Antibody side chains on a helical face of an ArsR-type protein

The surface covered by this antibody was mostly helical. It combined a hydrophobic patch with charged residues along its border and a short loop near the N-terminus. It belonged to an HTH arsR-type domain-containing protein, and the binder was an Fv, made of the variable domains of a heavy chain (HC) and a light chain (LC). All structures and binding effects here came from computation, not measurement.

Target sequence: MVNETDINTDMNQSTKQVAMLAILKALAHPMRLKIIVDLINDEEGAERHCTSFGLTVAKATRSHHFKLLKDVGLISHIDKGNHSLAKLRREELEEEFPGLIRLLKNA

Starting binder: VH: EVQLVQSGAEVKKPGASVKVSCKASGYTNEYQAIHWVRQAPGQGLEWIGGIVPGLDFIKYRQKFQGRVTMTADTSTSTVYMELSSLRSEDTAVYYCARPDSTFFRELFSLIFAVWGQGTLVTVSS VL: DVQVTQSPSSLSASVGDRVTITCRSSQSLLGSDGKNDLSWYLHKPGKAPQLLIYEASNRASGVPDRFSGSGSGTDFTLTISSLQPEDFATYYCMQSLYDPYTFGQGTKVEIK

Folding the sequences together gives this model.
Amino acid sequence: MVNETDINTDMNQSTKQVAMLAILKALAHPMRLKIIVDLINDEEGAERHCTSFGLTVAKATRSHHFKLLKDVGLISHIDKGNHSLAKLRREELEEEFPGLIRLLKNA
Amino acid sequence: EVQLVQSGAEVKKPGASVKVSCKASGYTNEYQAIHWVRQAPGQGLEWIGGIVPGLDFIKYRQKFQGRVTMTADTSTSTVYMELSSLRSEDTAVYYCARPDSTFFRELFSLIFAVWGQGTLVTVSS
Amino acid sequence: DVQVTQSPSSLSASVGDRVTITCRSSQSLLGSDGKNDLSWYLHKPGKAPQLLIYEASNRASGVPDRFSGSGSGTDFTLTISSLQPEDFATYYCMQSLYDPYTFGQGTKVEIK
């Protein structure tokens, strides 16, 4: 547990740190990083089927990766019953973490 | 659809401890904070603290520091709040609450969008 | 601790009335992100609180549009444009900018 220096600062900074830690933890995997970099390099607003990223893993492993990316706020997930589409939350990420997408674009 | 389901009511003597559980059902997100809020009879709402299960990140209101312990079991989507050295003024309904987990903006906002049903803890001799 | 004070402590109104509740904070609630960390909750006896408004003015999902929030900095208002029978409850504001998070003392809305 970290000694909180935020007793003298607003709580928005602490919340952003927690969110960044979650994002960084989710991106610390080759397959999850690939998914995000592919989405960054797509046209804006693209919605992609979860099988379209060229991942050669079991369905359960693929579903796990997409859940983690959704849980930390990197993607939104559109479930249409028999298929699932992923979309980068580009606008929100640019607003809350300026420069993050540019940093990741060539990773 | 997310629901938070809490353990049942408890009756305790002064000096004892109580451990209340809060289980998320439906869609679960271990990176969303779970907060605890209580309401004593005839009183307003009081924030106790919160935990982010997937990060082992915990924050307690200073008033409760040393008496409260929050833990999580991510395999069962359950968080726990334990309050020790109970006093009669700890008699309250204890709620767990969290943000709505699906929008990025709600991850930053410590708003209480989803609430458990409450757990009455009565401390009497 | 940051104090948030509601006014009035209670009120009586009829179905169809416009109801206004105010919340005043001892410190500005305008955070470093340019948003006001002030939320409003509805609480009925025997039920869990229900979020109505977050960030001072954003209506939570499923909340009827008769509920609206306004204000910035230290002064905030919850308005119910046309009171309905199900709106009989106690209303709380909460600040979440400063540790610890604090609630107002509540405003009990009673139907005449």

Numbering ran sequentially along each chain, following no antibody scheme. Each trial was compared with the baseline, meaning the best design up to that point.

Trial 1 made two HC replacements, F to L at position 57 in CDR-H2 and T to V at position 102 in CDR-H3. HC F57 had rested against target V18, while HC T102 had no lasting contact. According to the model, the pair likely diminished binding. HC L57 still met target V18, and HC V102 found no partner. Leucine may have covered the helix less well than an aromatic ring, though either replacement could have been responsible.

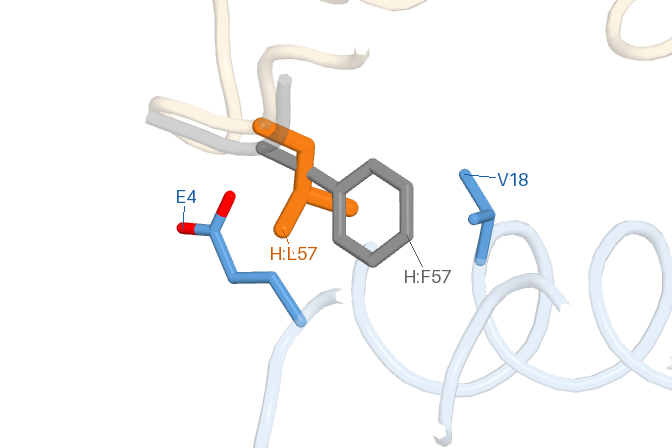
HC F to L at position 57, with the old side chain gray, the new one orange, and target E4 and V18 blue. Each close-up shows one of several predicted models, with close polar atoms joined by dashes; a bond that most other predictions lack is treated as absent in the text.

Trial 2 changed K to T at LC position 35, a CDR-L1 site with no stable target contact. Versus the baseline, the variant was predicted to bind worse. LC T35 only grazed target N12, and the salt bridge between HC R105 and target E95 disappeared, suggesting an indirect cost.

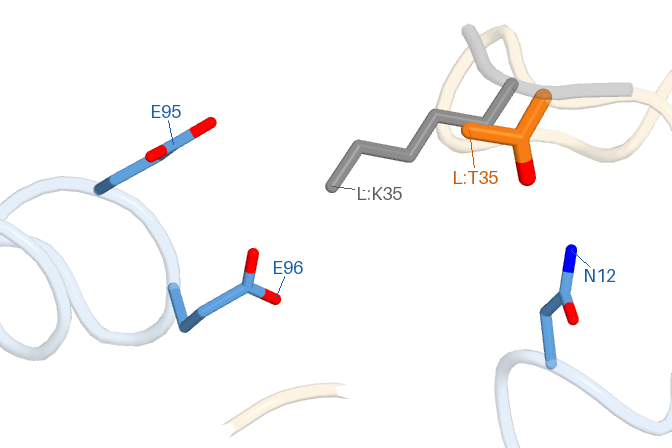
LC K to T at position 35, with target N12, E95 and E96.

Trial 3 changed F to G at HC position 103 in CDR-H3, where the ring had leaned on target R89. The variant was computed to be about as effective a binder as the baseline. Glycine hardly reached target R89, while HC F108 gained contact with target V72. The deleted ring apparently brought little net benefit.

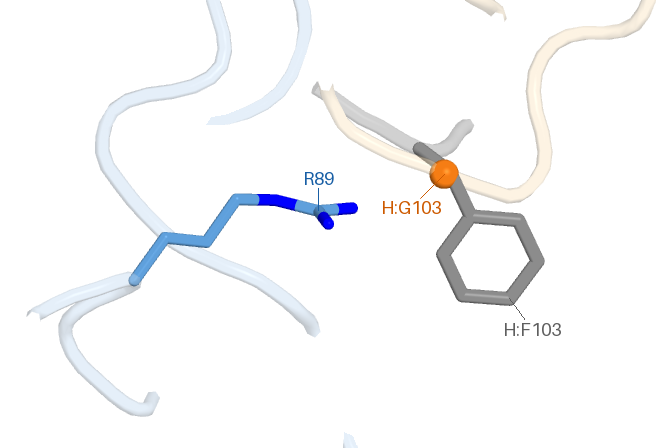
HC F to G at position 103, with target R89.

Trial 4 changed S to H at HC position 109 in CDR-H3, where serine had brushed target T15. With this replacement, the modelled hold on the target was essentially unchanged. Histidine made the same glancing contact, as might be expected of a peripheral site. A new backbone hydrogen bond between LC D99 and target T9 brought no evident advantage.

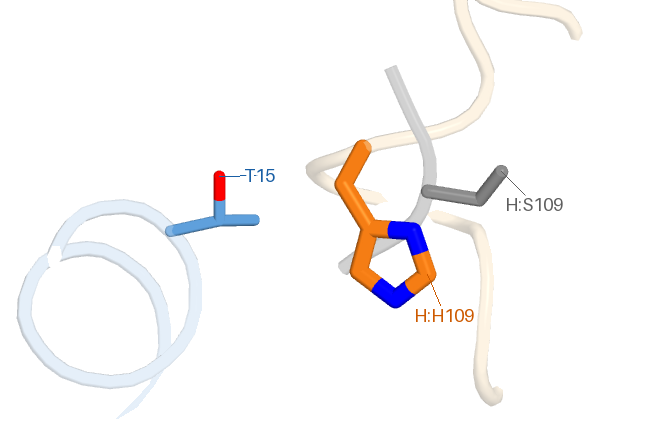
HC S to H at position 109, with target T15.

Trial 5 combined Y to V at HC position 31 in CDR-H1 with D to V at LC position 99 in CDR-L3. The tyrosine had lain against target A22 and V72, and the aspartate had skimmed target I7 and M11. Relative to the baseline, the pair made the predicted interaction far weaker. The variant could not be placed reliably on the target, so its contacts were unknown. Valine was plausibly too short to fill the tyrosine's space, but the LC replacement may also have mattered.

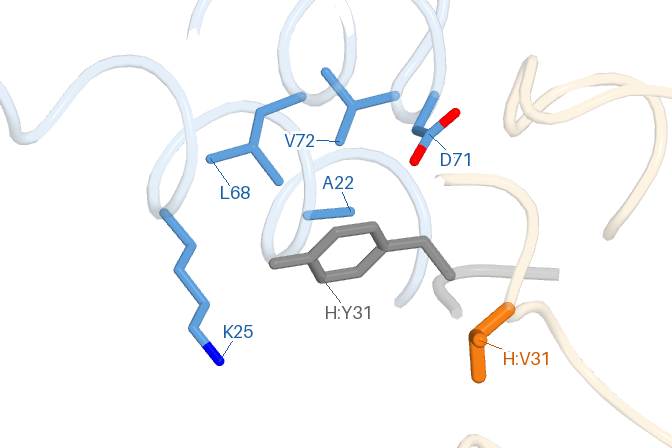
HC Y to V at position 31, laid onto the earlier design's pose, with target A22, K25, L68, D71 and V72.

Trial 6 changed F to W at HC position 108 in CDR-H3, where phenylalanine had touched target A19. From what the model said, this likely enhanced binding greatly. HC W108 lay along target S14, T15 and V18, and HC F57 now reached target S14 too. The broader indole ring probably covered this turn of helix more fully. The variant became the baseline.

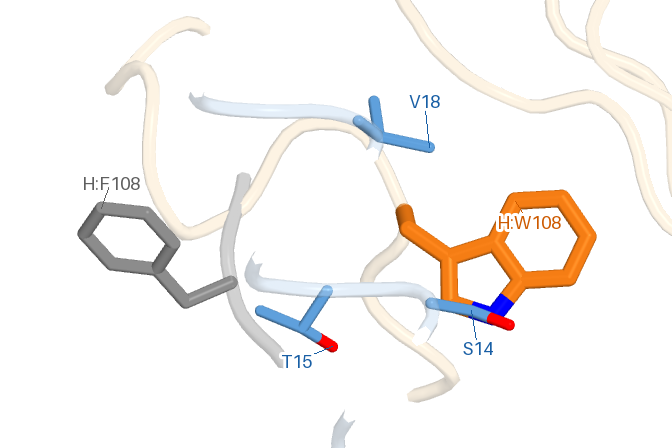
HC F to W at position 108, with the old binder laid onto the new pose beside target S14, T15 and V18.

Trial 7 made two HC replacements, Y to H at position 31 and K to Q at position 59 in CDR-H2. In the new baseline, the tyrosine contacted target K25, L68, D71 and V72, while the lysine just reached target S14. The variant was expected to bind worse than the baseline. HC H31 kept only target V72, and HC Q59 hydrogen-bonded to target S14. That bond probably could not make up for the packing lost with the smaller ring.

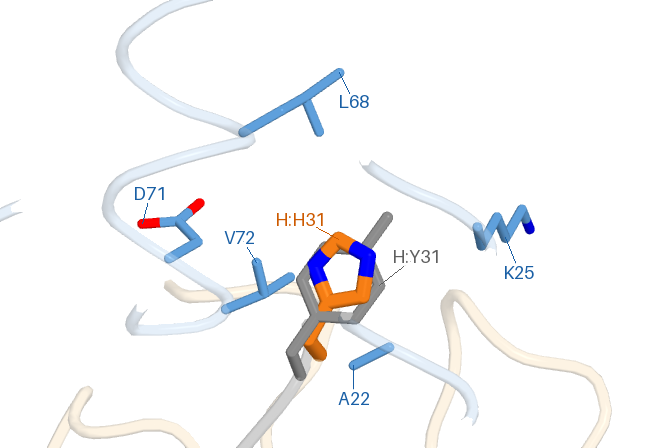
HC Y to H at position 31, with target A22, K25, L68, D71 and V72.

Trial 8 paired R to K at HC position 105 in CDR-H3 with Y to D at LC position 98 in CDR-L3. The arginine had formed a salt bridge with target E95 and rested on E96, while the tyrosine had grazed target M11. The result was predicted to be a roughly equally effective binder, and it was not kept. HC K105 bridged to target E96, LC D98 had no regular partner, and CDR-L1 gained hydrogen bonds to target D6 and N8. Either positive side chain seemed able to serve this acidic patch.

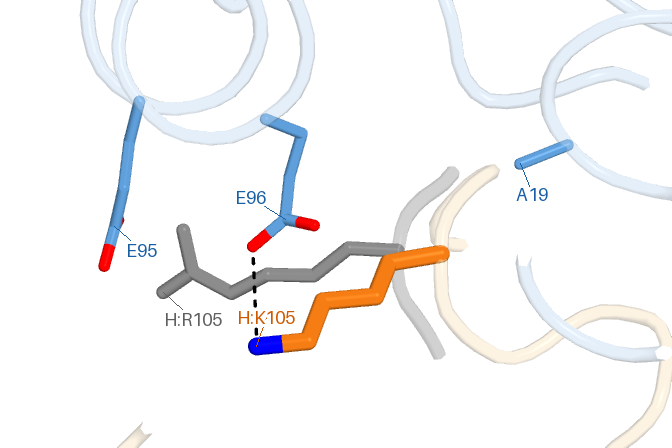
HC R to K at position 105, with target A19, E95 and E96.

Trial 9 changed L to F at HC position 107 in CDR-H3, where leucine had sat against target V18 and V72. With this replacement, the computed hold loosened. The ring added target A19 and A22, but the binder shifted. Despite some gains elsewhere, HC F57 and W108 left target S14, and the salt bridge to target E95 broke. The extra bulk probably displaced neighbours that had fitted well.

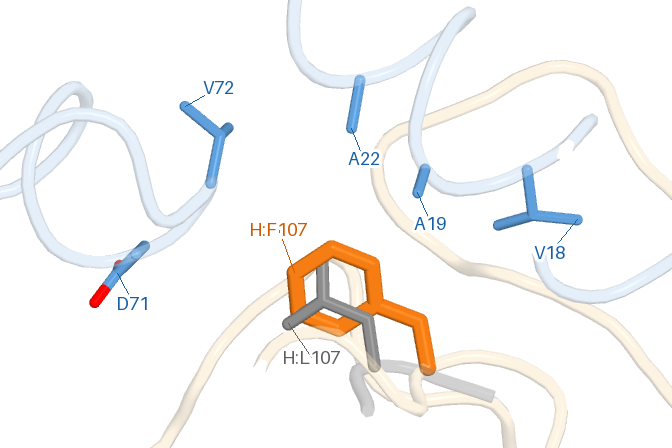
HC L to F at position 107, with target V18, A19, A22, D71 and V72.

Trial 10 made two HC replacements, Y to K at position 27 in CDR-H1 and V to M at position 52 in CDR-H2. The tyrosine had hydrogen-bonded to target D71, and the valine had met target V18. Relative to the baseline, the modelled interaction became much weaker. No dependable bound structure emerged, so a lost hydrogen bond and crowding by methionine remained only possible explanations.

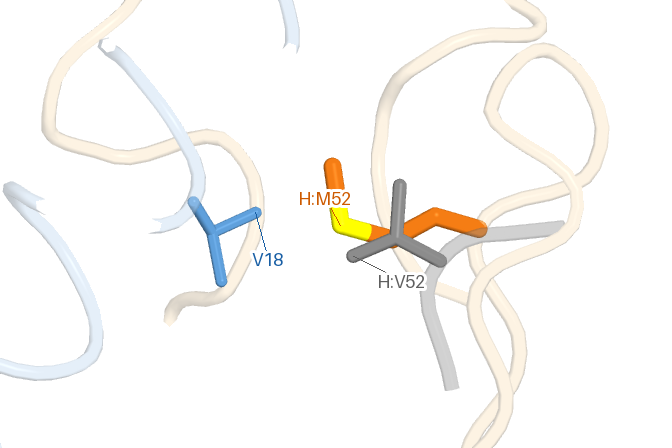
HC V to M at position 52, with target V18.

Trial 11 combined two HC replacements, F to G at position 103 and R to K at position 105. The phenylalanine had contacted target R89 and E92, and the arginine had bridged to target E95 while touching E96. The model indicated that the pair likely enhanced binding, and both were carried forward. HC G103 lightly touched target V72, G73 and R89, while HC K105 formed salt bridges with both target E95 and E96. Glycine may have let the loop position lysine more favorably. Neither replacement had brought a gain in its earlier setting, so the benefit seemed to depend on context.

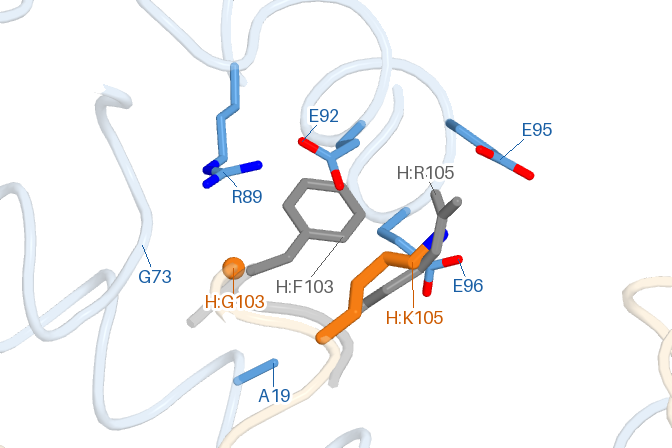
HC F to G at position 103 and R to K at position 105, with target G73, R89, E92, E95 and E96.

Trial 12 changed F to S at HC position 57 and T to W at HC position 102. The phenylalanine had covered target S14, Q17 and V18, and the threonine by now hydrogen-bonded to target R89. Versus the baseline, the variant was computed to bind worse. HC S57 only skimmed target V18 and L21, HC W102 leaned on target K70, and the salt bridge to target E95 was among the contacts lost. As in trial 1, removing the ring at HC position 57 was a plausible cause, but position 102 changed both times.

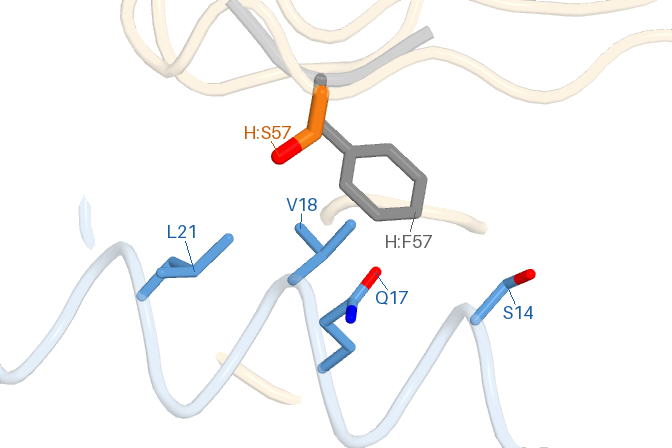
HC F to S at position 57, with target S14, Q17, V18 and L21.

Trial 13 paired W to P at HC position 108 with S to R at LC position 96 in CDR-L3. The tryptophan had spanned target S14, T15 and V18, and the serine's backbone had hydrogen-bonded to target N12. This variant was predicted to be a weaker binder. HC P108 retained only target T15, LC R96 hydrogen-bonded to target N12, and other contacts rearranged. Losing the indole's broad surface was the likeliest reason, in keeping with trial 6.

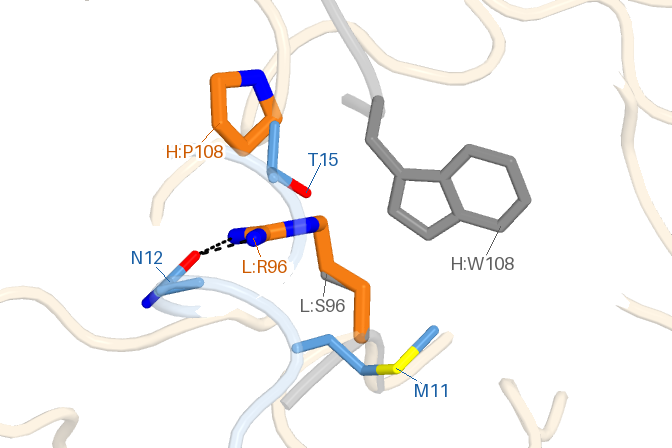
HC W to P at position 108 and LC S to R at position 96, with the old binder laid onto the new pose beside target M11, N12 and T15.

Trial 14 made two LC replacements in CDR-L3, L to R at position 97 and Y to L at position 101. The leucine had touched target D10 and M11, and the tyrosine had rested on target N12 and hydrogen-bonded to it. The expected hold on the target stayed about the same. LC R97 formed a salt bridge with target D10 and a backbone hydrogen bond with target M11, around which LC L101 and HC W47, K59 and L110 gathered. Lost hydrogen bonds to target N12 may have offset these gains.

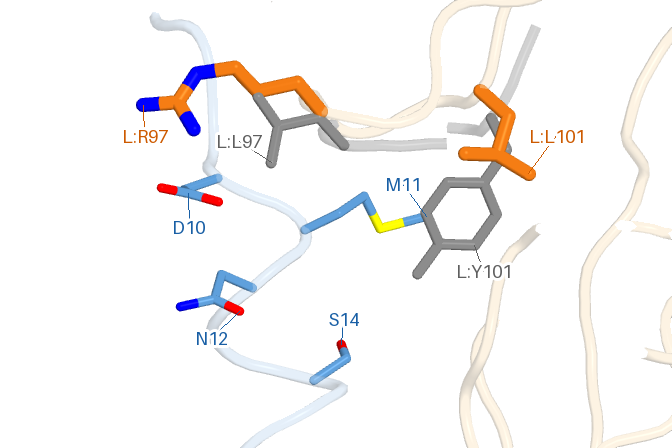
LC L to R at position 97 and Y to L at position 101, with target D10, M11, N12 and S14.

Trial 15 changed Y to W at LC position 101, again removing the tyrosine bonded to target N12. This made the predicted interaction neither clearly stronger nor weaker. Tryptophan still lay against target N12, but the hydrogen bonds to it from LC positions 96 and 101 were gone, suggesting that they contributed little.

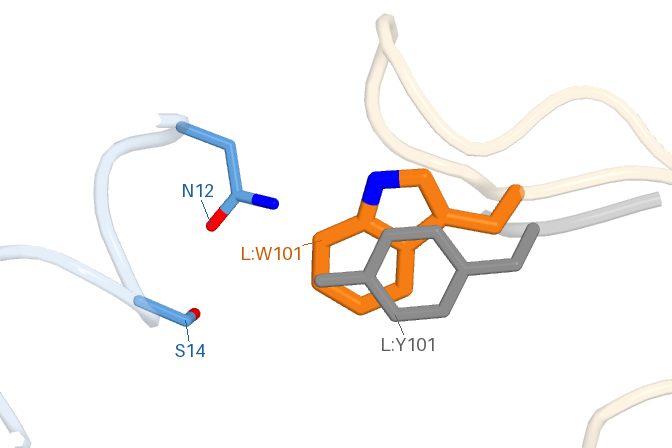
LC Y to W at position 101, with target N12 and S14.

Trial 16 combined T to E at HC position 102 with Y to A at LC position 101. The old residues had hydrogen-bonded to target R89 and N12, respectively. By the model's account, the pair likely enhanced binding, and it entered the baseline. HC E102 formed salt bridges with target K70 and R89. LC A101 scarcely touched target M11, but HC W47 and L110 now packed against that methionine. Charge pairing probably helped, and alanine may have made room for the methionine, though neither replacement was tested alone.

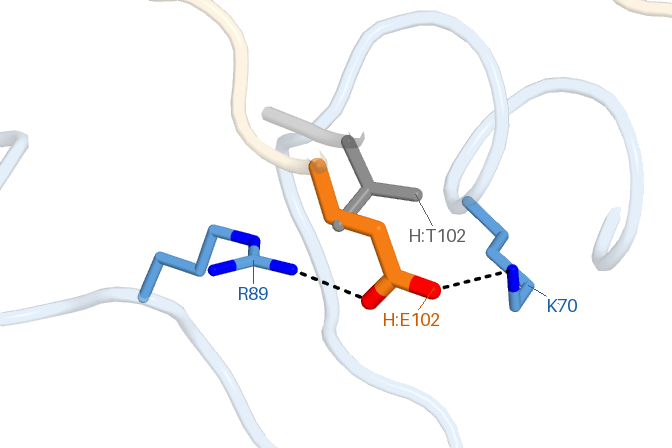
HC T to E at position 102, with target K70 and R89.

Trial 17 changed L to Q at LC position 97, whose backbone had hydrogen-bonded to that of target M11. The variant was modelled to bind about as well as the baseline, which stayed in place. LC D99 lost its packing against target T9, but glutamine kept the backbone bond, presumably because it required no particular side chain.

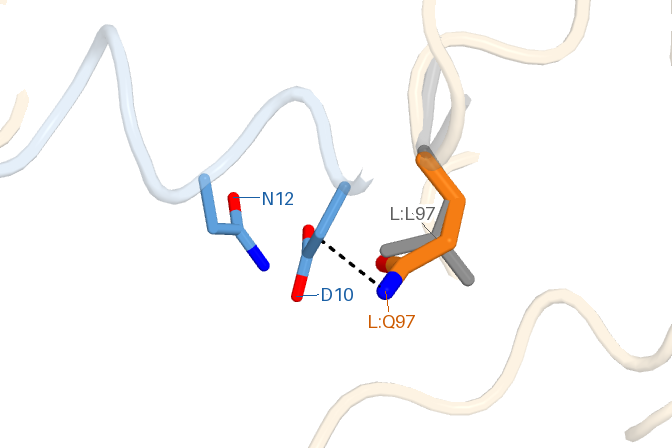
LC L to Q at position 97, with target D10 and N12.

The best design overall came from trial 16 and was predicted to bind far better than the start. It carried HC E102, G103, K105 and W108, together with LC A101.

Final binder: VH: EVQLVQSGAEVKKPGASVKVSCKASGYTNEYQAIHWVRQAPGQGLEWIGGIVPGLDFIKYRQKFQGRVTMTADTSTSTVYMELSSLRSEDTAVYYCARPDSEGFKELWSLIFAVWGQGTLVTVSS VL: DVQVTQSPSSLSASVGDRVTITCRSSQSLLGSDGKNDLSWYLHKPGKAPQLLIYEASNRASGVPDRFSGSGSGTDFTLTISSLQPEDFATYYCMQSLYDPATFGQGTKVEIK

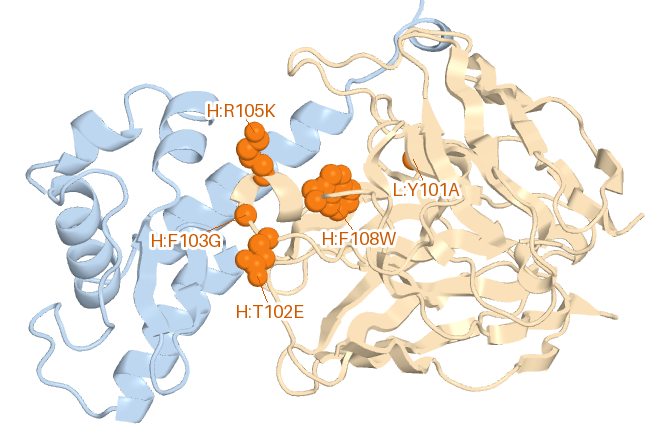
The final complex, with the target pale blue, the binder pale orange, and side chains differing from the start shown as orange spheres.

Taken together, the predictions favored a hydrophobic centre supplied mainly by the HC. The clearest preference was tryptophan at HC position 108, across target M11, S14, T15 and V18. Beside it, the favored design kept aromatic rings at HC positions 31 and 57 and modest aliphatic side chains at 52 and 107. HC F104, never varied, sat among target A19, I23, L93 and F97, while HC Y27 hydrogen-bonded to target D71.

At the border, the predictions favored complementary charge: glutamate at HC position 102 facing target K70 and R89, and lysine at HC position 105, accompanied by glycine at 103, facing target E95 and E96. LC positions 97 and 101 tolerated varied side chains. The predictions argued against phenylalanine at HC position 107 and threonine at LC position 35. On the less direct evidence of paired replacements, they also discouraged shrinking HC positions 31, 57 or 108, or combining HC K27 with M52.